# Mutating a minibinder against a Nitrosomonas CheW-like domain-containing protein

Target, a CheW-like domain-containing protein from Nitrosomonas: MYAGWGYSLVLTAQSGQNIQKTSSTIPVLGITVNEERWLIPMRDIKEILLVPSITPVFLTQPWFLGVVNIRGIIYGVSDLNAYLNKEPVNINVKTRIFLLASYLGTGYALLAENMLGIRDLTEFTLQSDSKDQQPVVAAQYQDRQNRYWRMLNLPALMQLDSFLDVSR

Starting binder: MSKKEKKIYKILKKIFSTMIRLFFAINALINNREDGNEDKKKSRKKEIKDLADELMELFKELKEALQ

In silico complex, binder last:
């Protein structure tokens, strides 16, 4: 009754056109950056992986940890904490790298210390006026426990020479 | 390692670094194809040319060190 039954059910209940668009689901990933809470739109993330062995690259910025080869593609791994002038990420069993979605650019990955889970942005309340003028902050939100979150602006980050210029 | 081997290894590390930095400079140019930023494009192209020139010089140094 497993996959076969599920297939038949989909066909017989096919009055269901693809209407899921009326269901608001805007998935975001929660992470920490130096104990501060950040959200990343899941559309900006291609893949989340355990931290592989990273090959350091001479004459690069200290926040540029090096390169990894993921299925034949070279990714540069940058420590988001260190880039933002915070304490570098301490790699542990909870640490992940996030490959950025291809529309943002090929071969870019970020190291994040803690993953707080995938949530629906509709659980959050947009803050109307933020004093945070950093280009990498798209917006601020509050969750239902009145905790503050920053939305990471990956498109903006990928336009910054300070991030794109890995040479030291 | 001998002094010669240490020198060669250091040059190879610089070659690898320069190749990776060139790779990301090219990626940055491709990523910033937006019409409204021609000054950034020109600066990127200069960076790419400078990295390519550096790489050529490093290969010259490698050839000399292998003699």
């Amino acid at each position: 009754m497993y996959a076969g039954w599920g297939y038949s059910l989909v066909l017989t209940a096919q009055s269901g056109q693809n209407i899921q668009k009326t269901s608001s689901t805007i998935p975001v990933l929660g992470i920490t950056v130096n104990e501060e809470r950040w959200l990343i739109p899941m559309r900006d993330i291609k893949e989340i992986l355990l931290v592989p062995s990273i090959t350091p690259v001479f004459l690069t910025q200290p926040w540029f940890l090096g390169v990894v080869n993921i299925r034949g593609i070279i990714y540069g791994v940058s420590d988001l904490n260190a880039y933002l002038n915070k304490e570098p990420v301490n790699i542990n069993v909870k640490t992940r790298i996030f490959l950025l979605a291809s529309y943002l650019g090929t071969g870019y990955a970020l190291l994040a210390e803690n993953m707080l889970g995938i949530r629906d942005l509709t659980e959050f309340t947009l803050q109307s006026d933020s004093k945070d003028q950093q280009p990498v902050v798209a917006a601020q939100y509050q969750d239902r426990q009145n905790r503050y979150w920053r939305m990471l602006n990956l498109p903006a980050l990928m336009q910054l020479d300070s991030f794109l210029d890995v040479s030291r | 390692m001998s002094k010669k081997e240490k020198k060669i290894y250091k040059i190879l590390k610089k070659i690898f670094s320069t190749m990776i930095r060139l790779f990301f400079a090219i990626n940055a140019l491709i990523n910033n194809r937006e019409d409204g930023n021609e000054d950034k494009k020109k600066s990127r192209k200069k960076e790419i040319k400078d990295l390519a020139d550096e790489l050529m010089e490093l290969f010259k140094e490698l050839k000399e060190a292998l003699q």

All structures and binding effects here are computed predictions, so experiments might show something different.

## Mutant 1

As a result of R21->K/F23->D/F24->I, much predicted affinity is lost. In the starting binder, R21 hydrogen-bonds to target S167, F23 rests on target I74, and F24 nestles among target F64, G76, Y108 and V166. The mutant cannot be placed reliably, but trading two aromatic rings for a charge and a smaller side chain plausibly spoils the hydrophobic fit. The starting binder remains the working design.

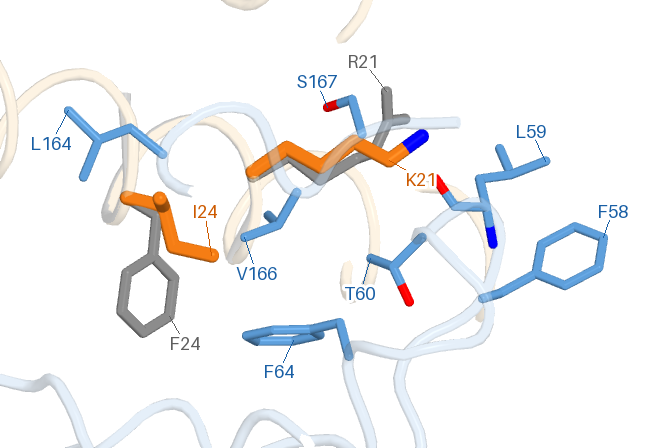
F24->I and R21->K overlaid on the earlier pose near target L59, F64 and V166, with old side chains gray, new ones orange and target residues blue. Only one of the repeated predictions is pictured each time, with dashes for its possible hydrogen bonds; the text goes by what most predictions agree on, which may be fewer bonds.

## Mutant 2

For N27->S/N32->F, the affinity prediction is a decline from the working design. Binder N27 hydrogen-bonds to the backbone of target T106 and leans on target Y108, while binder N32 only grazes target Q159 and L164. Serine may be too short for that hydrogen bond, though the mutant's pose is too uncertain to tell.

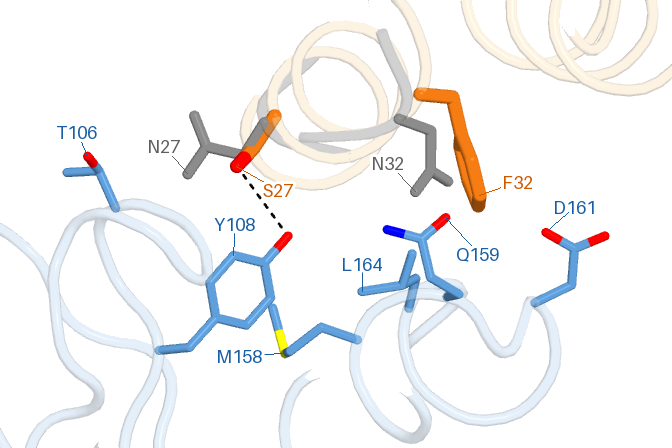
N32->F and N27->S beside target T106, Y108 and Q159.

## Mutant 3

Should A28->M/N32->H be adopted, the target is expected to be held far more weakly. Binder A28 sits against target L164, where methionine may be too bulky. No dependable pose emerges, and the histidine could equally be responsible.

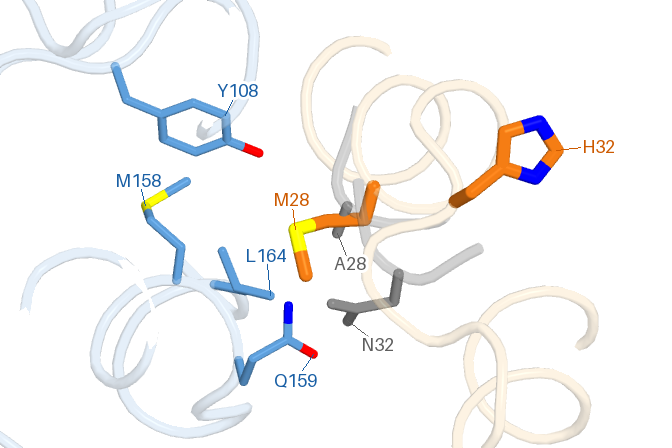
A28->M and N32->H overlaid on the earlier pose, near target M158, Q159 and L164.

## Mutant 4

The binder bearing N31->I/K40->L is predicted to underperform the working design badly. Binder N31 skims a largely nonpolar patch including target L104, M158 and L164, and binder K40 touches target D161. Leucine removes a positive charge beside that aspartate, a possible cost that the unreliable pose cannot confirm.

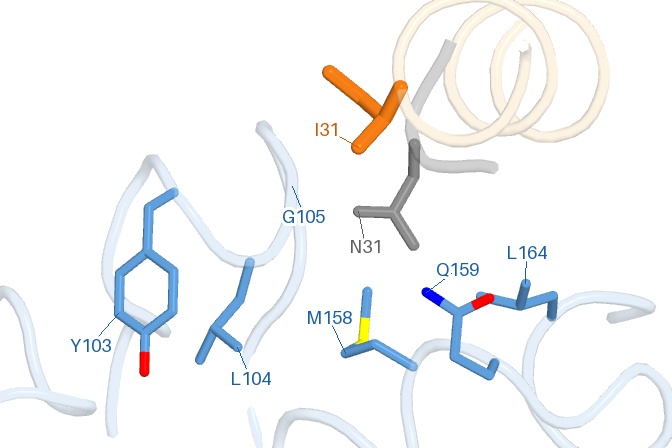
N31->I overlaid on the earlier pose, near target L104, G105, M158 and L164.

## Mutant 5

The predicted consequence of S17->A/F24->Y is weakened binding. Binder A17 still touches target F58 but lacks serine's hydrogen bond to its backbone. Binder Y24 keeps the ring's contacts and adds hydrogen bonds to the backbone of target G76 and G107. These may not repay the lost bond or the cost of burying a hydroxyl.

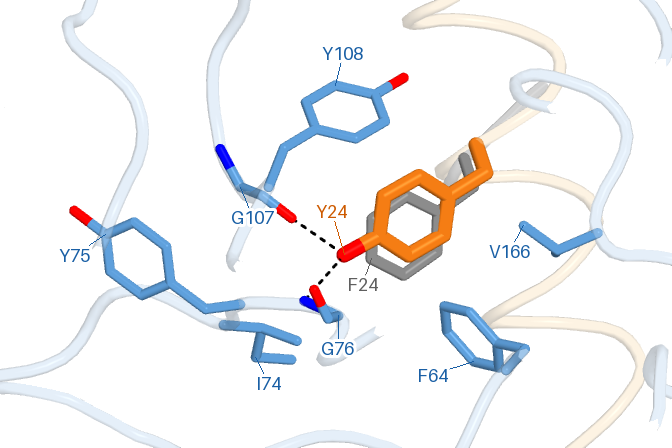
F24->Y among target F64, G76, G107 and Y108.

## Mutant 6

With F24->M alone, modelled affinity drops sharply, and the binder has no trustworthy placement. Methionine is hydrophobic but flexible, so the starting design may depend on a rigid ring to settle among target F64, G76, Y108 and V166.

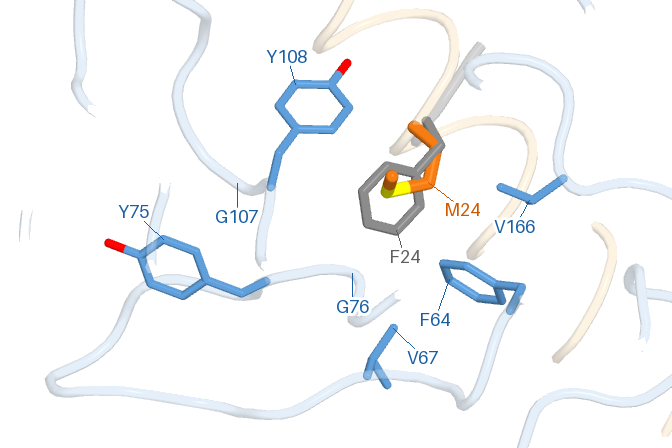
F24->M among target F64, G76, Y108 and V166.

## Mutant 7

For S17->D/N31->I/S43->K, the affinity prediction is an improvement over the working design. Binder D17 preserves the hydrogen bond to the backbone of target F58 and also touches target V57. Binder I31 nestles against target G105, Y108, M158 and L164, a patch asparagine hardly used. Binder K43 forms a salt bridge with target D165, where serine had no lasting contact.

Each change makes chemical sense, but their shares cannot be separated. N31->I also appears in mutant 4, so its company evidently matters. This mutant becomes the working design.

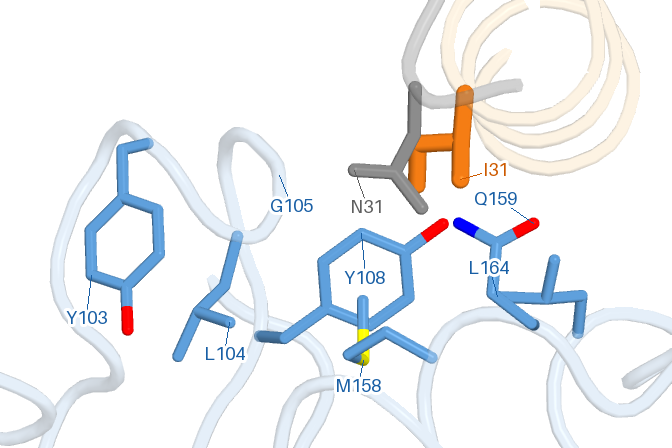
N31->I beside target G105, Y108, M158 and L164.

## Mutant 8

Should E47->K be adopted, the target is expected to be held more tightly. Glutamate at this position on the binder's second helix puts a negative charge near target D165, whereas lysine forms a salt bridge with it. Turning repulsion into attraction probably explains the gain, even though binder R44 gives up its own bridge to target D165. E47->K joins the working design.

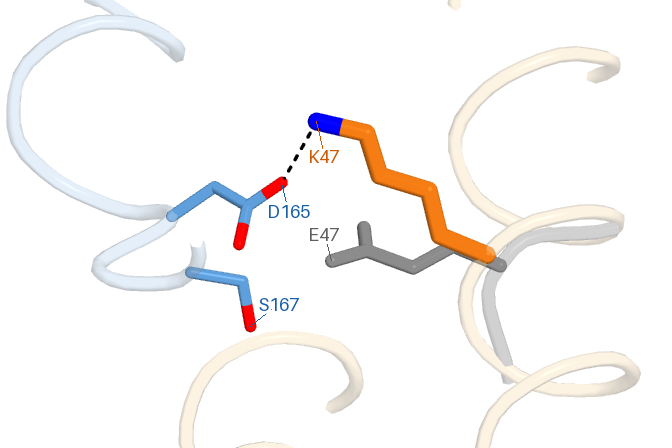
E47->K near target D165 and S167.

## Mutant 9

The binder bearing F23->A/I31->M/N32->Q is predicted to perform like the working design. Binder F23 now only brushes target I74, so alanine sacrifices little. Binder M31 covers the same patch as isoleucine and adds a backbone hydrogen bond with target Q159, while binder Q32 loses touch with that residue. Small gains and losses may cancel, and the mutations are not kept.

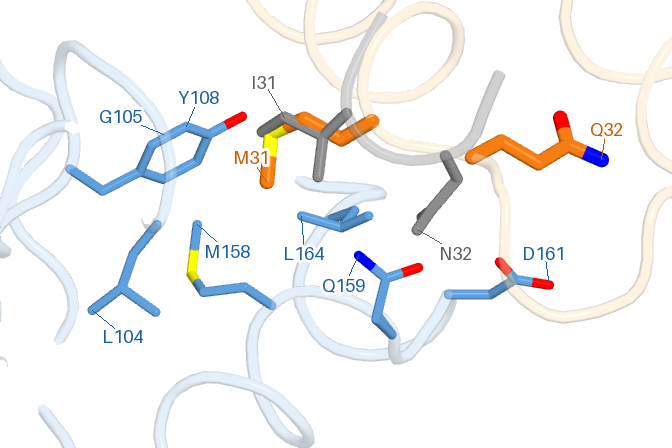
I31->M and N32->Q near target Y108, M158, Q159 and L164.

## Mutant 10

The predicted consequence of R21->I/N27->K is preserved binding. Binder I21 lies against target L59, T60 and S167 without arginine's hydrogen bonds to the L59 backbone and S167, so nonpolar contact may partly substitute. Binder K27 reproduces asparagine's contacts with target T106 and Y108. The working design is unchanged.

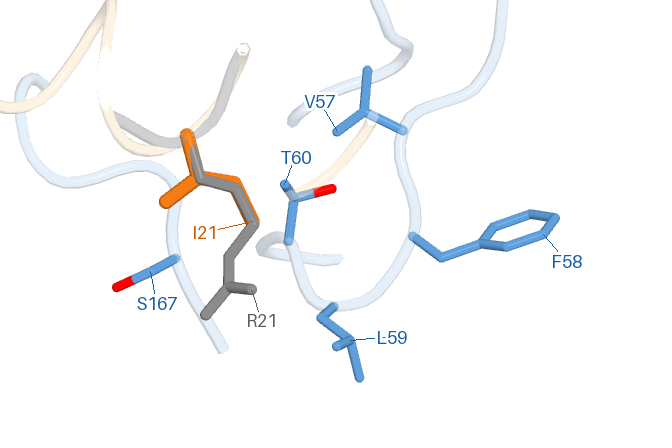
R21->I beside target L59, T60 and S167.

## Mutant 11

As a result of F16->I/N27->R/N32->H, predicted affinity falls steeply. The original binder residues touch target T55, the T106 and Y108 region, and Q159, respectively. With no credible pose for the mutant, the cause stays open. N32->H also features in mutant 3, but never appears alone.

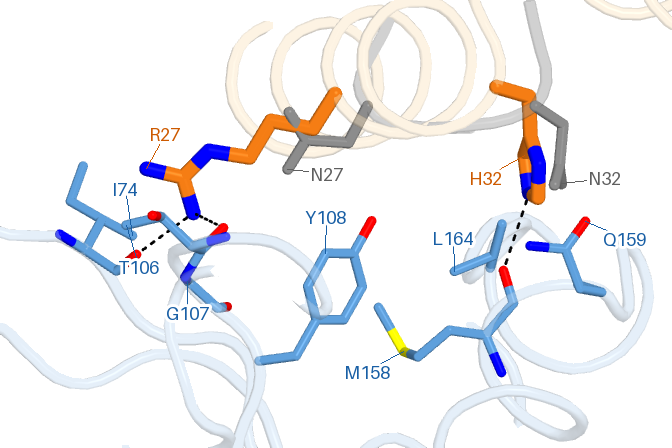
N32->H and N27->R near target T106, Y108 and Q159.

## Mutant 12

For K13->G/R21->K, the affinity prediction is a large decline from the working design. Glycine removes binder K13's hydrogen bond to the backbone of target P56 and may loosen the first helix. Binder K21 touches target T60 and S167 but lacks arginine's hydrogen bonds and its contact with target L59. Keeping the charge at position 21 does not keep the interactions.

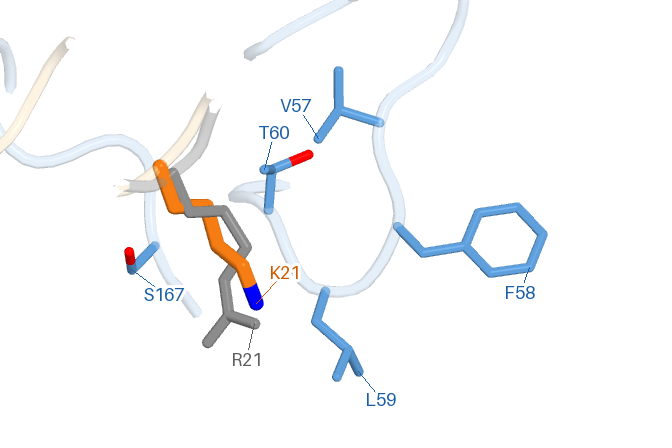
R21->K beside target L59, T60 and S167.

## Mutant 13

Should F24->I/A28->V/R44->Y be adopted, the target is expected to be held much more weakly. Binder I24 reaches target F64 and V166 but no longer G76 or Y108, suggesting that a branched side chain fills this pocket poorly. Binder V28 still meets target L164. Binder Y44 replaces the salt bridge to target D161 with a hydrogen bond, another possible cost.

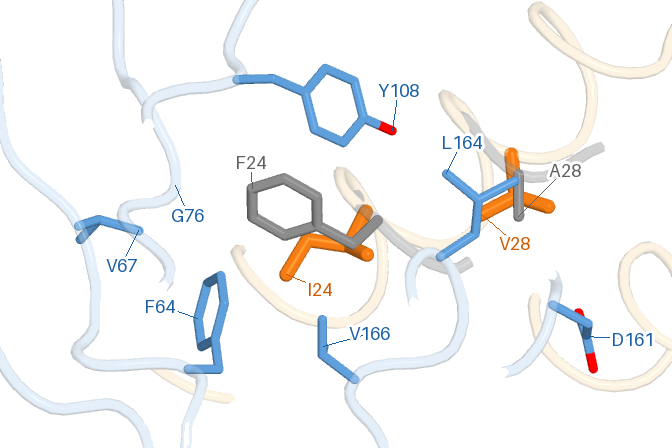
F24->I and A28->V near target F64, Y108, L164 and V166.

## Mutant 14

The binder bearing A28->F/L51->Y is predicted to underperform the working design. Binder F28 extends beyond target L164 to D161 and D165, while position 51 skims target S167 before and after. Binder R44 loses its salt bridge to target D161, so the new ring may be intruding on the charged pairs.

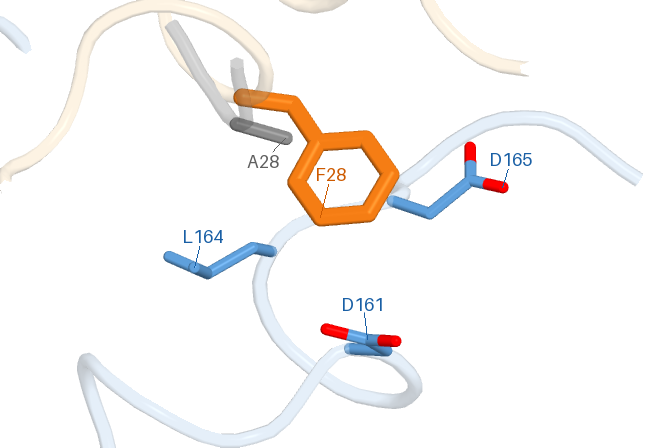
A28->F beside target D161, L164 and D165.

## Mutant 15

The predicted consequence of D17->V/I20->L/R44->N is greatly weakened binding. Valine cannot supply binder D17's side-chain hydrogen bond to the backbone of target F58. Leucine reshapes the residue lying against target V57, V67 and I74, and asparagine cannot form a salt bridge with target D161. Any of these could matter, as the mutant's placement is uncertain.

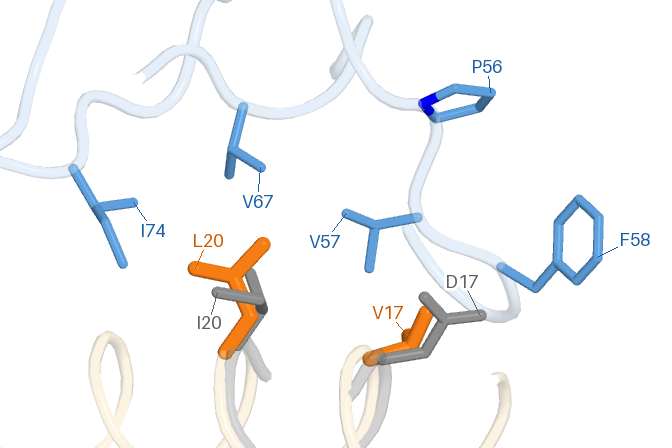
D17->V and I20->L overlaid on the earlier pose, near target V57, F58, V67 and I74.

## Mutant 16

With R21->Y/R44->H, much of the modelled affinity is lost. Binder Y21 hydrogen-bonds to the backbone of target F58 and L59, but gives up the contact with target T60 and the hydrogen bond to S167. Binder H44, shorter and mostly uncharged, offers target D161 only a hydrogen bond. The missing salt bridge may contribute.

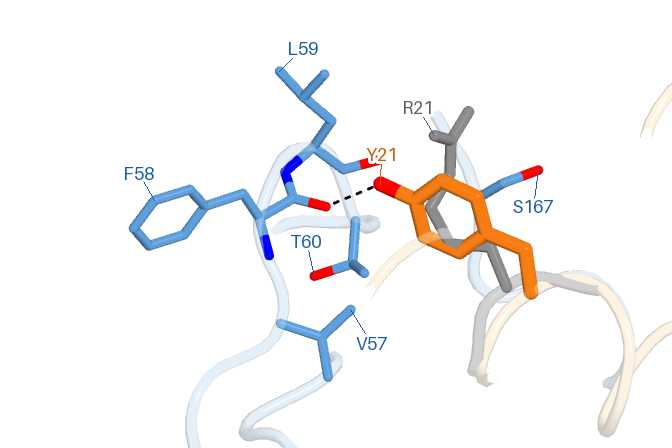
R21->Y near target F58, L59, T60 and S167.

## Mutant 17

For K14->Q/F23->Y, the affinity prediction is an improvement over the working design. Binder Y23 rests on target I74 and hydrogen-bonds to its backbone, where phenylalanine made only glancing contact. Position 14 has no persistent target contact with either side chain. Tyrosine is therefore the likelier contributor, though it is not tested alone. Binder D17 loses its hydrogen bond to target F58. Both mutations enter the working design.

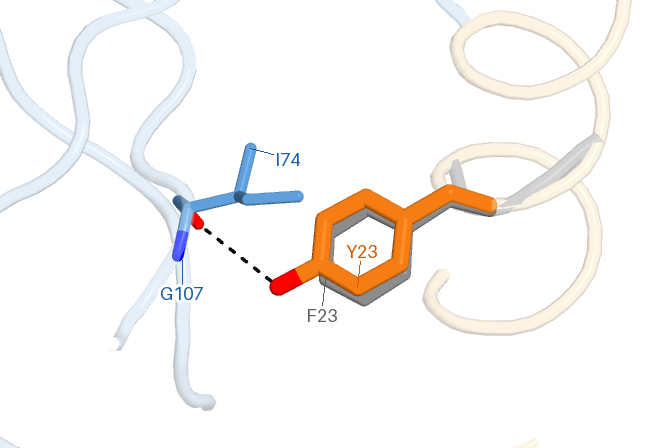
F23->Y near target I74 and G107.

## Mutant 18

Should D17->E/R21->Y/R44->E be adopted, the target is expected to be held far more weakly. Binder E17 keeps the contacts with target V57 and F58, while binder Y21 again forfeits target T60 and the hydrogen bond to S167. Binder E44 places a negative charge beside target D161, converting a salt bridge into probable repulsion.

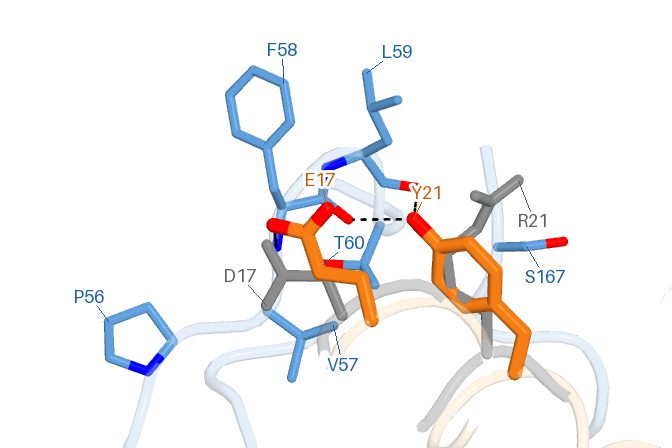
R21->Y and D17->E near target V57, F58, L59 and S167.

## Mutant 19

The binder bearing F24->M is predicted to perform like the working design. Methionine reaches target F64, G76, Y108 and V166, just as phenylalanine does. The same mutation is very costly in mutant 6, so the contacts acquired since then may steady the binder enough to tolerate a flexible side chain. The working design retains F24.

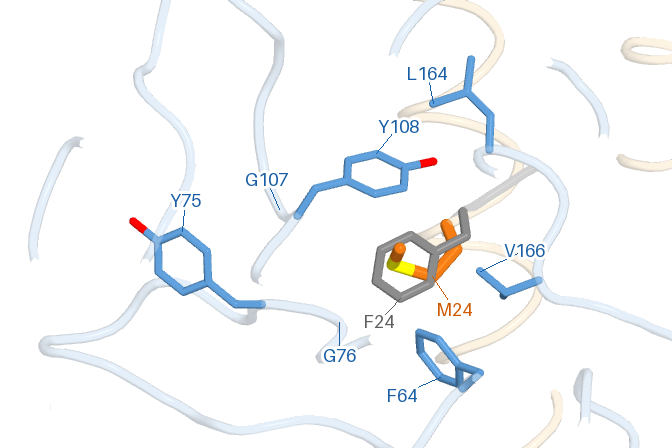
F24->M among target F64, G76, Y108 and V166.

## The final design

The best design overall is mutant 17: MSKKEKKIYKILKQIFDTMIRLYFAINALIINREDGNEDKKKKRKKKIKDLADELMELFKELKEALQ

It carries K14->Q/S17->D/F23->Y/N31->I/S43->K/E47->K. Its modelled interface is confident, and it is predicted to bind far better than the starting binder.

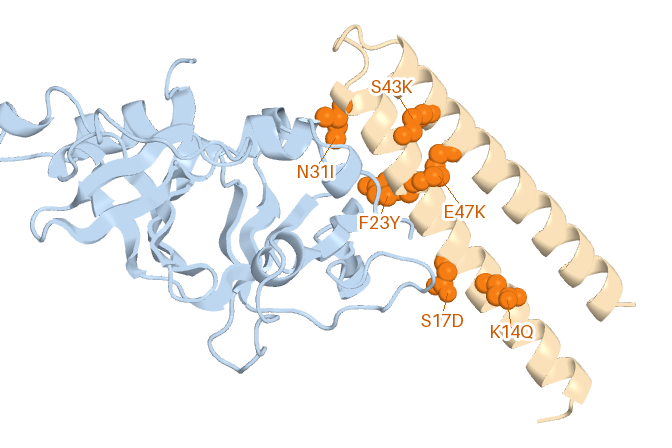
The final complex, with the target pale blue, the binder pale orange and side chains that differ from the start as orange spheres.

## What this target wants from a binder

The predictions favor a hydrophobic face on the binder's first helix: I20 against target V57, V67 and I74, F24 in the pocket around target F64 and Y108, a small A28 against target L164, and I31 beside target M158. Methionine appears tolerable at position 31, and at 24 once the interface has improved.

Around that face, they favor binder side chains that hydrogen-bond to the target's backbone: K13 to target P56, R21 to target L59 and Y23 to target I74. Isoleucine at 21 is tolerated alongside K27. Binder F16, D17, N27 and N32 complete the rim.

On the second helix, they favor positive charge, with binder R44 facing target D161 and binder K47 facing target D165. The charge reversal at 47 is the only gain traced to a single mutation.

The predictions argue against acidic residues facing those aspartates, replacing R44, enlarging A28, isoleucine at 24, and lysine or tyrosine at 21. Most of these cautions come from combined mutations, so they are less certain than the preference for lysine at binder position 47.